# Fourteen steps across an S1 motif protein surface

The target is an S1 motif domain-containing protein from the Terrabacteria group.

Target sequence: MTEPAPDPLDELRARLAAFPAGEVMTGTVAGFGERGDVLVRLDGDDPQAPTGRIARHLLSWAAFEHPSEMVAVGRRITAEVLGADEHKGEVTLSAKACEDEALYRHLLRNRPGDVVTGTVAAVHNFGVFVRLDGEPPHPAYPGTGFIRVPDLTWSRIDHPKDVVRPGQRVAGEVIGTDTHQGEVVISLKALQKDPWDALAPGVGDVTTGPVTKVLPFGVFVRVGEAAEGLVHVSDLGGQVVREGQELAVRILEIDRARRRIRLAPAS

Starting binder, 78 residues: DLEEKLLELLKEGKSKDEVYEVIAENSPGLTNIEQKAVRYLLGFAFNGEYPEEQLEKIAKFSDNKVFKILLRVFKKRR

The predicted pose of the binder on its target:
């Protein structure tokens, strides 16, 4: 009985399986790529074909122009596995993730679903940094917590400064942790009532709200604080409505999955 | 140049992470906070849910030319 020759892709996959995402390991710096990445020889590598790679932005929190300023060929380097690229035959690594041990351990302690508290440290148009209670210093950020703009509140906002300010105490739910980006992503919104779950009017109810938009196919009317519903033109019966006008409407249908409400004028 | 490289990557259907890596390779002077802003700008643009106004607001975070390049790239994609 003869066994077929191993498929080279299957051999590569088996090789790469020794490097699961999230594992911290040590390798030897083998060189630098043309893109400024660091090549790392991992256990079991062909000496002439290192499979480990650290992209330049994943090398260190410190600023540098060339990675040789931070590491030297032949040096041991500790890094977290981000994944394997079977197409390129590479193990993707981050030295940045584990450069600061206290930060790394802090990030790992914060799991999705945890409720955490902290103090707003900085407010930017792209998001909000939060100094989490008991966090270690971050080498680059004013806090390890980060709130993305959509995670601030269910209400529409123009800028995060309209919702929070530096020095403000906040509580949020951890929705993700990223060791190589150095952040605990939290949501304030997750601890607030979803206005669609708390939407007081139900199917069949009459409510009154302002017309928010008039379009050829119908008009949008605000329902509750953050929702809008559509009155289709065929249901207007020739009624003329203007933006800002308060309109009494009956709720015909609520599609919570698509966040859509179908309305008709109450008559 | 970087704008042309990015447009080609988008035409080829490359991922957000692949696009970010090219940005990082061509913009070694980005601070860590600027890098985070770029990542969130890319996230908004790739999700397709955010209006041009939000992209323009994020792009004003820094004078680094990467932000203007990204804004132009995503406007041209549309």
């Amino acid at each position: 009985m003869t066994e077929p020759a191993p498929d080279p892709l299957d051999e590569l996959r088996a090789r790469l399986a020794a490097f699961p995402a999230g594992e911290v390991m040590t390798g030897t710096v083998a060189g630098f790529g043309e893109r400024g990445d660091v090549l790392v020889r991992l256990d079991g590598d062909d000496p002439q074909a290192p499979t480990g790679r650290i992209a330049r932005h994943l090398l260190s929190w410190a600023a540098f122009e060339h990675p040789s300023e931070m590491v030297a060929v032949g040096r041991r380097i500790t890094a977290e596995v981000l994944g394997a690229d079977e197409h390129k035959g590479e193990v993707t690594l981050s030295a940045k993730a584990c450069e600061d041990e206290a930060l790394y351990r802090h990030l790992l302690r914060n799991r999705p679903g945890d409720v955490v508290t902290g103090t707003v440290a900085a407010v930017h148009n792209f998001g909000v940094f939060v100094r989490l209670d008991g966090e270690p210093p971050h080498p680059a950020y004013p806090g390890t917590g980060f709130i993305r703009v959509p995670d601030l509140t269910w209400s529409r906002i123009d800028h995060p400064k309209d919702v929070v300010r530096p020095g403000q105490r906040v509580a949020g739910e951890v929705i993700g942790t990223d060791t190589h980006q150095g952040e605990v992503v939290i949501s304030l919104k997750a601890l607030q009532k979803d206005p669609w779950d708390a939407l007081a009017p139900g199917v069949g109810d009459v409510t009154t709200g302002p017309v928010t938009k008039v379009l050829p196919f119908g008009v949008f009317v605000r329902v509750g604080e953050a929702a809008e519903g559509l009155v289709h033109v065929s249901d207007l019966g020739g009624q003329v409505v203007r933006e800002g006008q308060e309109l009494a409407v009956r709720i015909l249908e609520i599609d919570r999955a698509r966040r859509r409400i179908r309305l008709a004028p109450a008559s | 140049d970087l704008e042309e490289k990015l447009l080609e990557l988008l035409k080829e259907g490359k991922s957000k992470d692949e696009v970010y890596e090219v940005i990082a390779e061509n913009s070694p002077g980005l601070t860590n906070i600027e890098q985070k802003a770029v990542r969130y700008l890319l996230g908004f643009a790739f999700n397709g849910e955010y209006p041009e106004e939000q992209l323009e607001k994020i792009a004003k975070f820094s004078d680094n030319k990467v932000f203007k390049i990204l804004l132009r790239v995503f406007k041209k994609r549309r």

Nothing here was made or tested in a laboratory: the structures are computed, and every effect on binding is a prediction.

## The Asn32 edge and helix 4

Q: Step 1 puts glutamate in place of Leu2 on helix 1, threonine in place of Ser15 in a loop, and proline in place of Asn32 on helix 3. What happens?

A: Computed binding goes down, so the starting design remains the current lead. Binder positions 2 and 15 have no steady target contact before or after. Asn32 hydrogen-bonds to the backbone of target Trp61 and to target Lys96; proline only rests against Ala140 and Tyr141. Proline's side chain cannot form such hydrogen bonds, which may contribute to the loss, but the three changes are not separated. Binder Tyr40 also loses its contacts with target Phe146, Arg148 and Glu183.

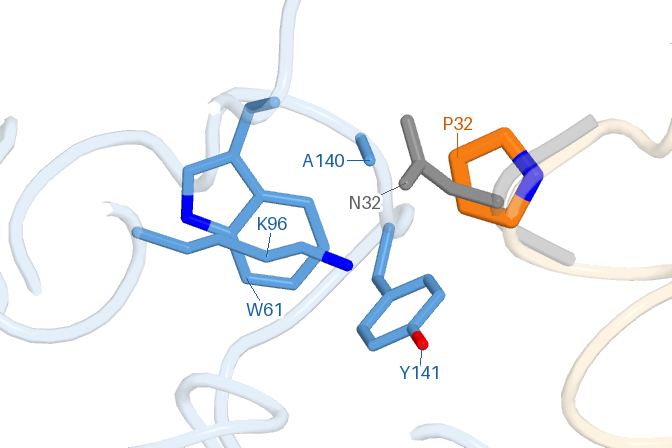
Proline in place of Asn32 (old side chain gray, new one orange), with target residues Trp61, Lys96, Ala140 and Tyr141 in blue. Dashes in these pictures mark polar contacts in a single prediction; some don't hold up in repeat predictions, and the text doesn't count them.

Q: Step 2 makes three changes: aspartate in place of Ala24 on helix 2, and valine in place of Lys57 and tyrosine in place of Phe61, both on helix 4. Does the surface accept them?

A: The trio is inferior by the score, and the lead stays. Ala24 sits against target His57, while Asp24 makes only slight contact there. Lys57 loses two hydrogen bonds, one from its backbone to target Asn125 and one from its side chain to the backbone of Asp158; valine merely touches Asp158. Residue 61 moves from His124 and Phe126 to His159. Valine's nonpolar side chain cannot replace lysine's hydrogen bond, a plausible part of the predicted loss.

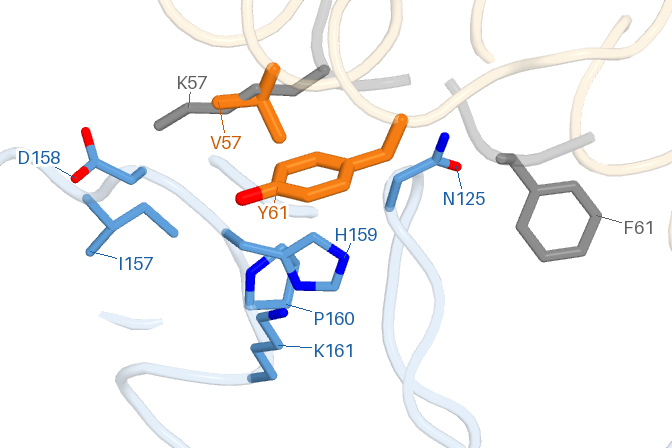
Valine in place of Lys57 and tyrosine in place of Phe61, with the old binder laid onto the new pose, near target residues Asn125, Asp158 and His159.

Q: Step 3 places threonine at Ile58 on helix 4 and alanine at Val73 on helix 5. How does this pair compare with the lead?

A: It scores about level, and the lead is unchanged. Ile58 lies against target Phe126, whereas Thr58 has only a glancing contact with Asn125. Position 73 never steadily meets the target. Binder Ile33 gains contact with target Phe129, which might offset the weaker contact at 58.

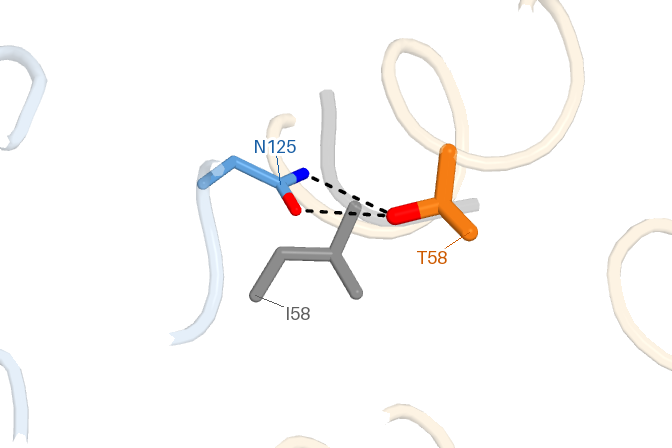
Threonine in place of Ile58, with the old binder laid onto the new pose, beside target residue Asn125.

## Position 36 and its aromatic neighbors

Q: Step 4 puts phenylalanine in place of Tyr20 on helix 2 and leucine in place of Lys36 on helix 3. What do they do together?

A: This brings a predicted gain, and the pair becomes the current lead. Phe20 keeps Tyr20's contact with target His57. Lys36 lies among target residues Phe126, Phe129, Tyr141 and Phe146 and forms a salt bridge with Glu183. Leu36 keeps all four aromatic neighbors but gives up the salt bridge. A likely reason for the gain is that a nonpolar side chain suits these rings better than a charged one, though Phe20 changed too.

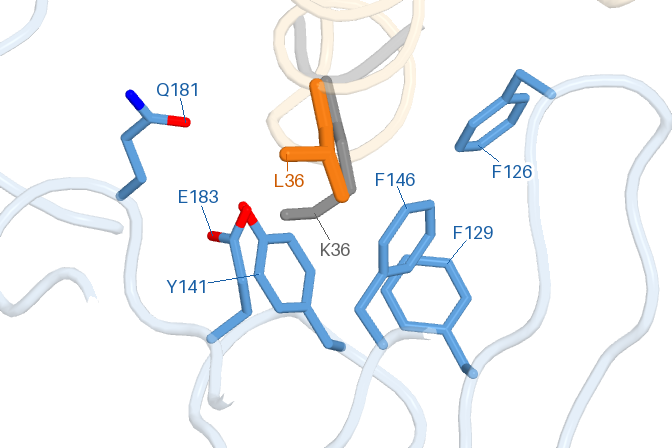
Leucine in place of Lys36, among target residues Phe126, Phe129, Tyr141, Phe146 and Glu183.

Q: Step 5 combines isoleucine in place of Phe20, proline in place of Asn32, and serine in place of Ile58. Where does that leave the design?

A: Computed binding hardly moves, and the lead from step 4 stays. Ile20 has only a faint contact with target His57. Pro32 still touches Trp61 and Ala140 but lacks asparagine's hydrogen bonds to the Trp61 backbone and Lys96. Ser58 remains against Phe126 and adds a side-chain hydrogen bond to the backbone of Asn125. That new bond may offset some of what is lost.

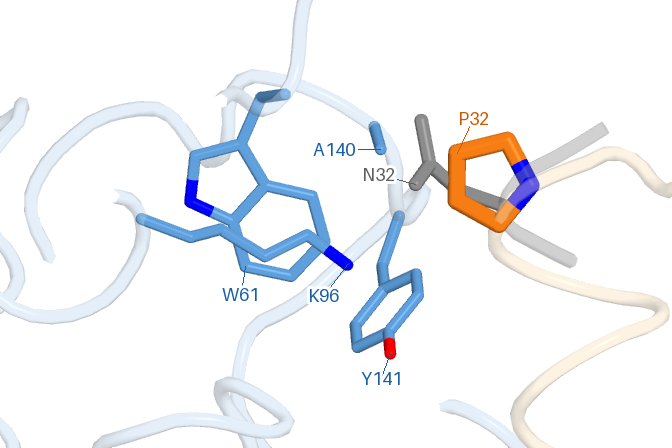
Proline in place of Asn32, with target residues Trp61, Lys96, Ala140 and Tyr141.

Q: Step 6 introduces lysine in place of Leu36 on helix 3 and glutamate in place of Lys57 on helix 4. How do they fare?

A: They are expected to hurt, and the lead is kept. Lys36 recovers the salt bridge with target Glu183 and keeps its four aromatic neighbors. Glu57 touches Asn125 and hydrogen-bonds to His159, while Lys57's backbone hydrogen bond to Asn125 disappears. Tyr40 shifts away from Phe146, Arg148 and Glu183 towards Asn125. Charge among the aromatic rings is again a plausible cost, but the change at 57 came with it.

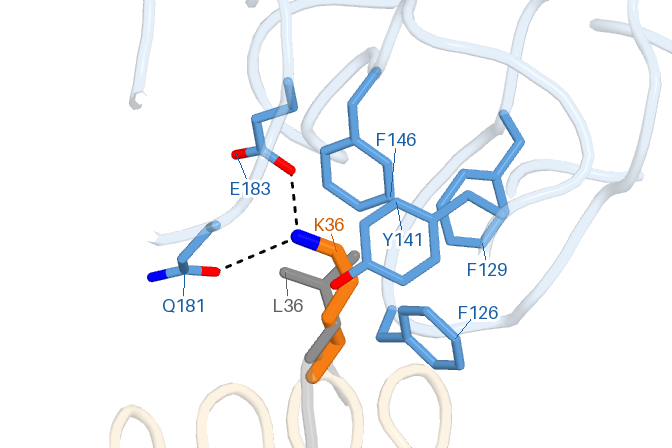
Lysine in place of Leu36, with target residues Phe126, Phe129, Tyr141, Phe146 and Glu183.

## Position 40 and the helix 3 core

Q: Step 7 changes Tyr40 on helix 3 to asparagine, Pro51 in a loop to isoleucine, and Phe61 on helix 4 to lysine. What is the result?

A: The trio is superior by the score and becomes the current lead. The contacts do not readily explain why. Asn40 keeps target Phe146 but loses Arg148 and the hydrogen bond to Glu183. Lys61 gives up Phe61's contacts with His124 and Phe126, and position 51 goes from a slight touch on Arg156 to none. Elsewhere, binder Glu49 gains a salt bridge with Arg156, and Leu41 now meets Phe126.

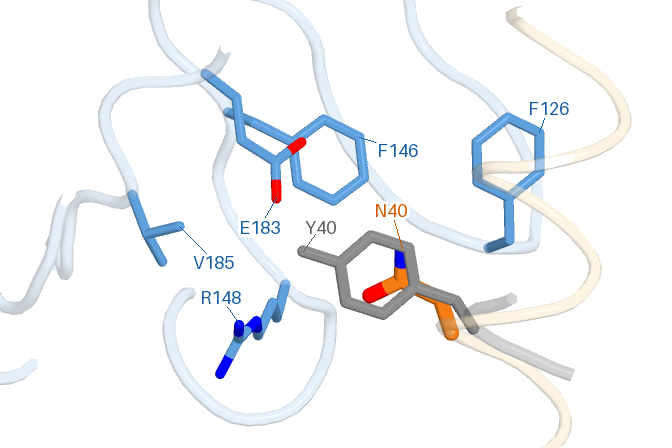
Asparagine in place of Tyr40, near target residues Phe126, Phe146, Arg148 and Glu183.

Q: Step 8 alters three helix 3 residues: tyrosine in place of Asn32, tyrosine in place of Ala37, and valine in place of Phe44. Can the helix carry them?

A: Computed binding falls sharply, and the lead stays. The model no longer places the binder reliably, so the new contacts cannot be read. Before the changes, Asn32 hydrogen-bonds to target Lys96 and the Trp61 backbone, Ala37 sits on Phe126, and Phe44 lies against Phe126, Val149 and Pro150. Crowding from two added rings is one possible cause, but the blame cannot be divided.

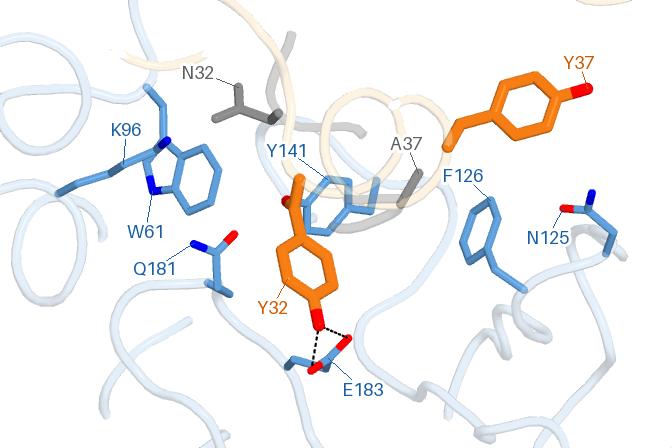
Tyrosine in place of Asn32 and of Ala37, with target residues Trp61, Lys96, Phe126 and Tyr141.

Q: Step 9 puts serine in place of Glu25 on helix 2 and valine in place of Ile33 on helix 3. Do these smaller side chains matter?

A: There is no real predicted difference, and the lead holds. Glu25 forms a salt bridge with target Arg53; uncharged Ser25 cannot, and only grazes Arg35. Val33 keeps Ile33's contact with Tyr141 and also reaches Phe129. That retained nonpolar contact may help explain the level result.

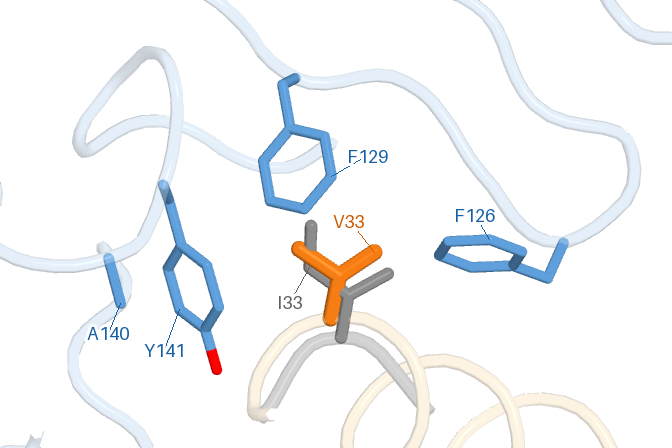
Valine in place of Ile33, with target residues Phe126, Phe129, Ala140 and Tyr141.

Q: Step 10 puts tyrosine in place of Asn40 on helix 3, with lysine in place of Gln54 and glutamate in place of Lys57 on helix 4. What follows?

A: Computed binding goes up, and this trio becomes the current lead. Tyr40 touches target Phe146, Arg148 and Glu183 and hydrogen-bonds to Glu183. Lys54 keeps Gln54's packing and backbone hydrogen bond at Asn125, while Glu57 adds a hydrogen bond to Asn125. Binder Arg39 gains a hydrogen bond to Gln181 and a salt bridge with Glu183. Tyrosine's mix of aromatic surface and polar hydroxyl may suit this mixed patch, though no single change can claim the gain.

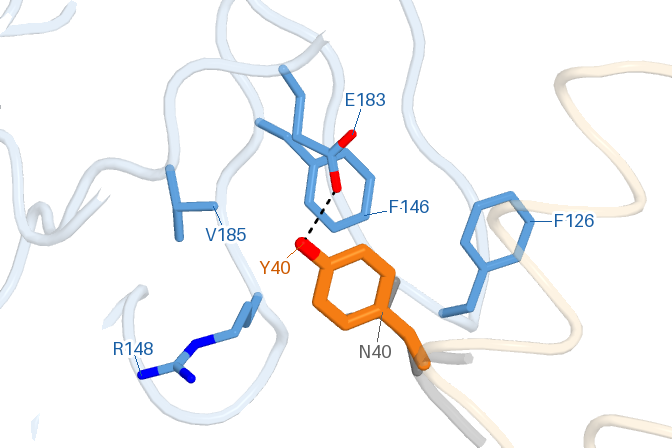
Tyrosine in place of Asn40, near target residues Phe126, Phe146, Arg148 and Glu183.

## Side-chain size and charge across helices 2 to 4

Q: Step 11 tries larger side chains on helix 3: phenylalanine in place of Leu36, methionine in place of Ala37, and tyrosine in place of Phe44. Is there room?

A: The score stays about where it was, as does the lead. Phe36 keeps leucine's four aromatic neighbors and also touches target Glu183. Met37 remains on Phe126. Tyr44 keeps Phe126, Val149 and Pro150, adds Arg148, and hydrogen-bonds to the backbones of Phe126 and Val149. The extra contacts bring no clear predicted benefit, and they do not show why.

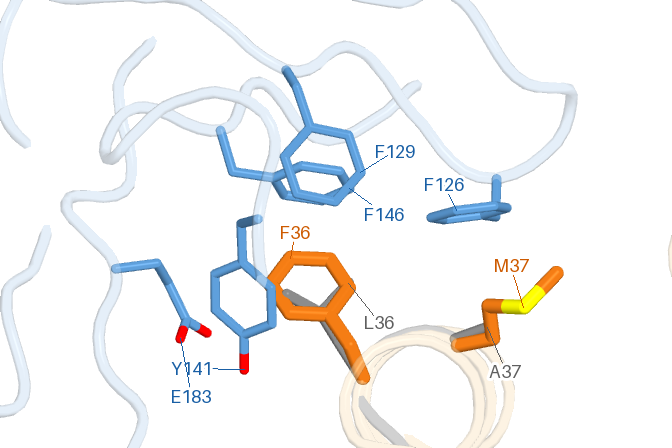
Phenylalanine in place of Leu36 and methionine in place of Ala37, with target residues Phe126, Phe129, Tyr141, Phe146 and Glu183.

Q: Step 12 puts glutamine in place of Glu21 on helix 2 and leucine in place of Tyr50 in a loop. Does either register?

A: The pair is predicted to be roughly neutral, and the lead remains. Residue 21 brushes target His57 in both versions, and residue 50 has no steady contact in either. With so little contact altered, a flat result is unsurprising.

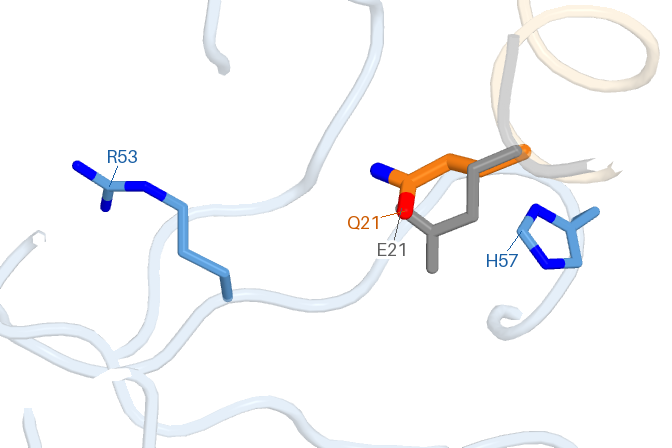
Glutamine in place of Glu21, with target residues Arg53 and His57.

Q: Step 13 puts valine in place of Leu36 on helix 3 and lysine in place of Glu53 on helix 4. Does the smaller side chain at 36 suffice?

A: Computed binding is essentially unchanged, and the lead stays. Val36 still meets target Phe126, Phe129, Tyr141 and Phe146, so its nonpolar character appears adequate here. Position 53 touches nothing steadily. Ile33 loses Tyr141 and Phe44 loses Pro150, without a clear predicted penalty.

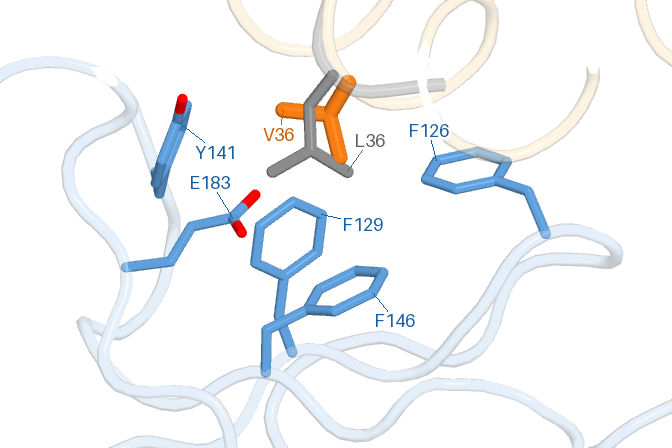
Valine in place of Leu36, among target residues Phe126, Phe129, Tyr141 and Phe146.

Q: Step 14 turns to helix 2, with threonine in place of Ala24 and aspartate in place of Glu25. How does the arginine patch respond?

A: The score barely shifts, and the lead is retained. Thr24 keeps alanine's contact with target His57. Glu25 forms salt bridges with Arg35 and Arg53, whereas Asp25 only packs against Arg35. Neighboring Glu21 gains a salt bridge with Arg35, which may compensate by keeping opposite charges paired.

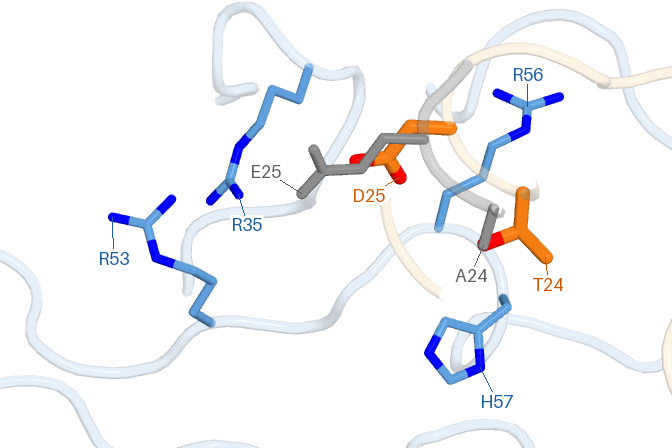
Aspartate in place of Glu25 and threonine in place of Ala24, with target residues Arg35, Arg53 and His57.

## The final design

The best design is the one from step 10, predicted to bind far better than the start. It carries Phe20, Leu36, Ile51, Lys54, Glu57 and Lys61; position 40 is tyrosine again, as at the beginning.

Final binder: DLEEKLLELLKEGKSKDEVFEVIAENSPGLTNIEQLAVRYLLGFAFNGEYIEEKLEEIAKKSDNKVFKILLRVFKKRR

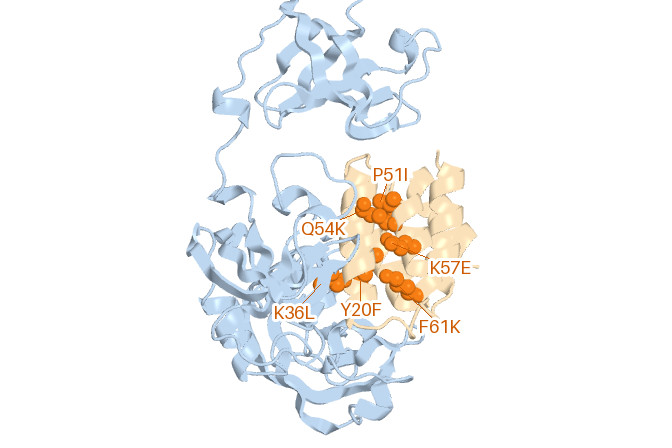
The whole final complex, with the target in pale blue, the binder in pale orange, and side chains that differ from the start as orange spheres.

## What this target wants from a binder

The predictions favor a helix 3 that presents a mostly nonpolar face to target residues Phe126, Phe129, Tyr141 and Phe146. Position 36 is central: leucine, valine and phenylalanine score about alike, while lysine is on the losing side of both comparisons, each time with another change alongside. Isoleucine or valine serves at 33, and phenylalanine or tyrosine at 44. Position 37 accepts alanine or methionine.

Around that face, polar groups find partners. Arg39 and Tyr40 reach Gln181 and Glu183 in the final model, but both asparagine and tyrosine at 40 appear in improving trios, so the preference there is unsettled. Asn32 hydrogen-bonds near Trp61 and Lys96, yet proline there accompanies one loss and one level result. Glutamate at 57 likewise appears in both a loss and a gain, so its value may depend on its surroundings.

On helix 2, an acidic residue at 25 can pair with Arg35 and Arg53, though serine and aspartate score about level with glutamate. Small side chains at 24 fit beside His57.

The predictions advise against a charged side chain at 36, and against combining tyrosines at 32 and 37 with valine at 44. Which member of that trio does the damage remains open.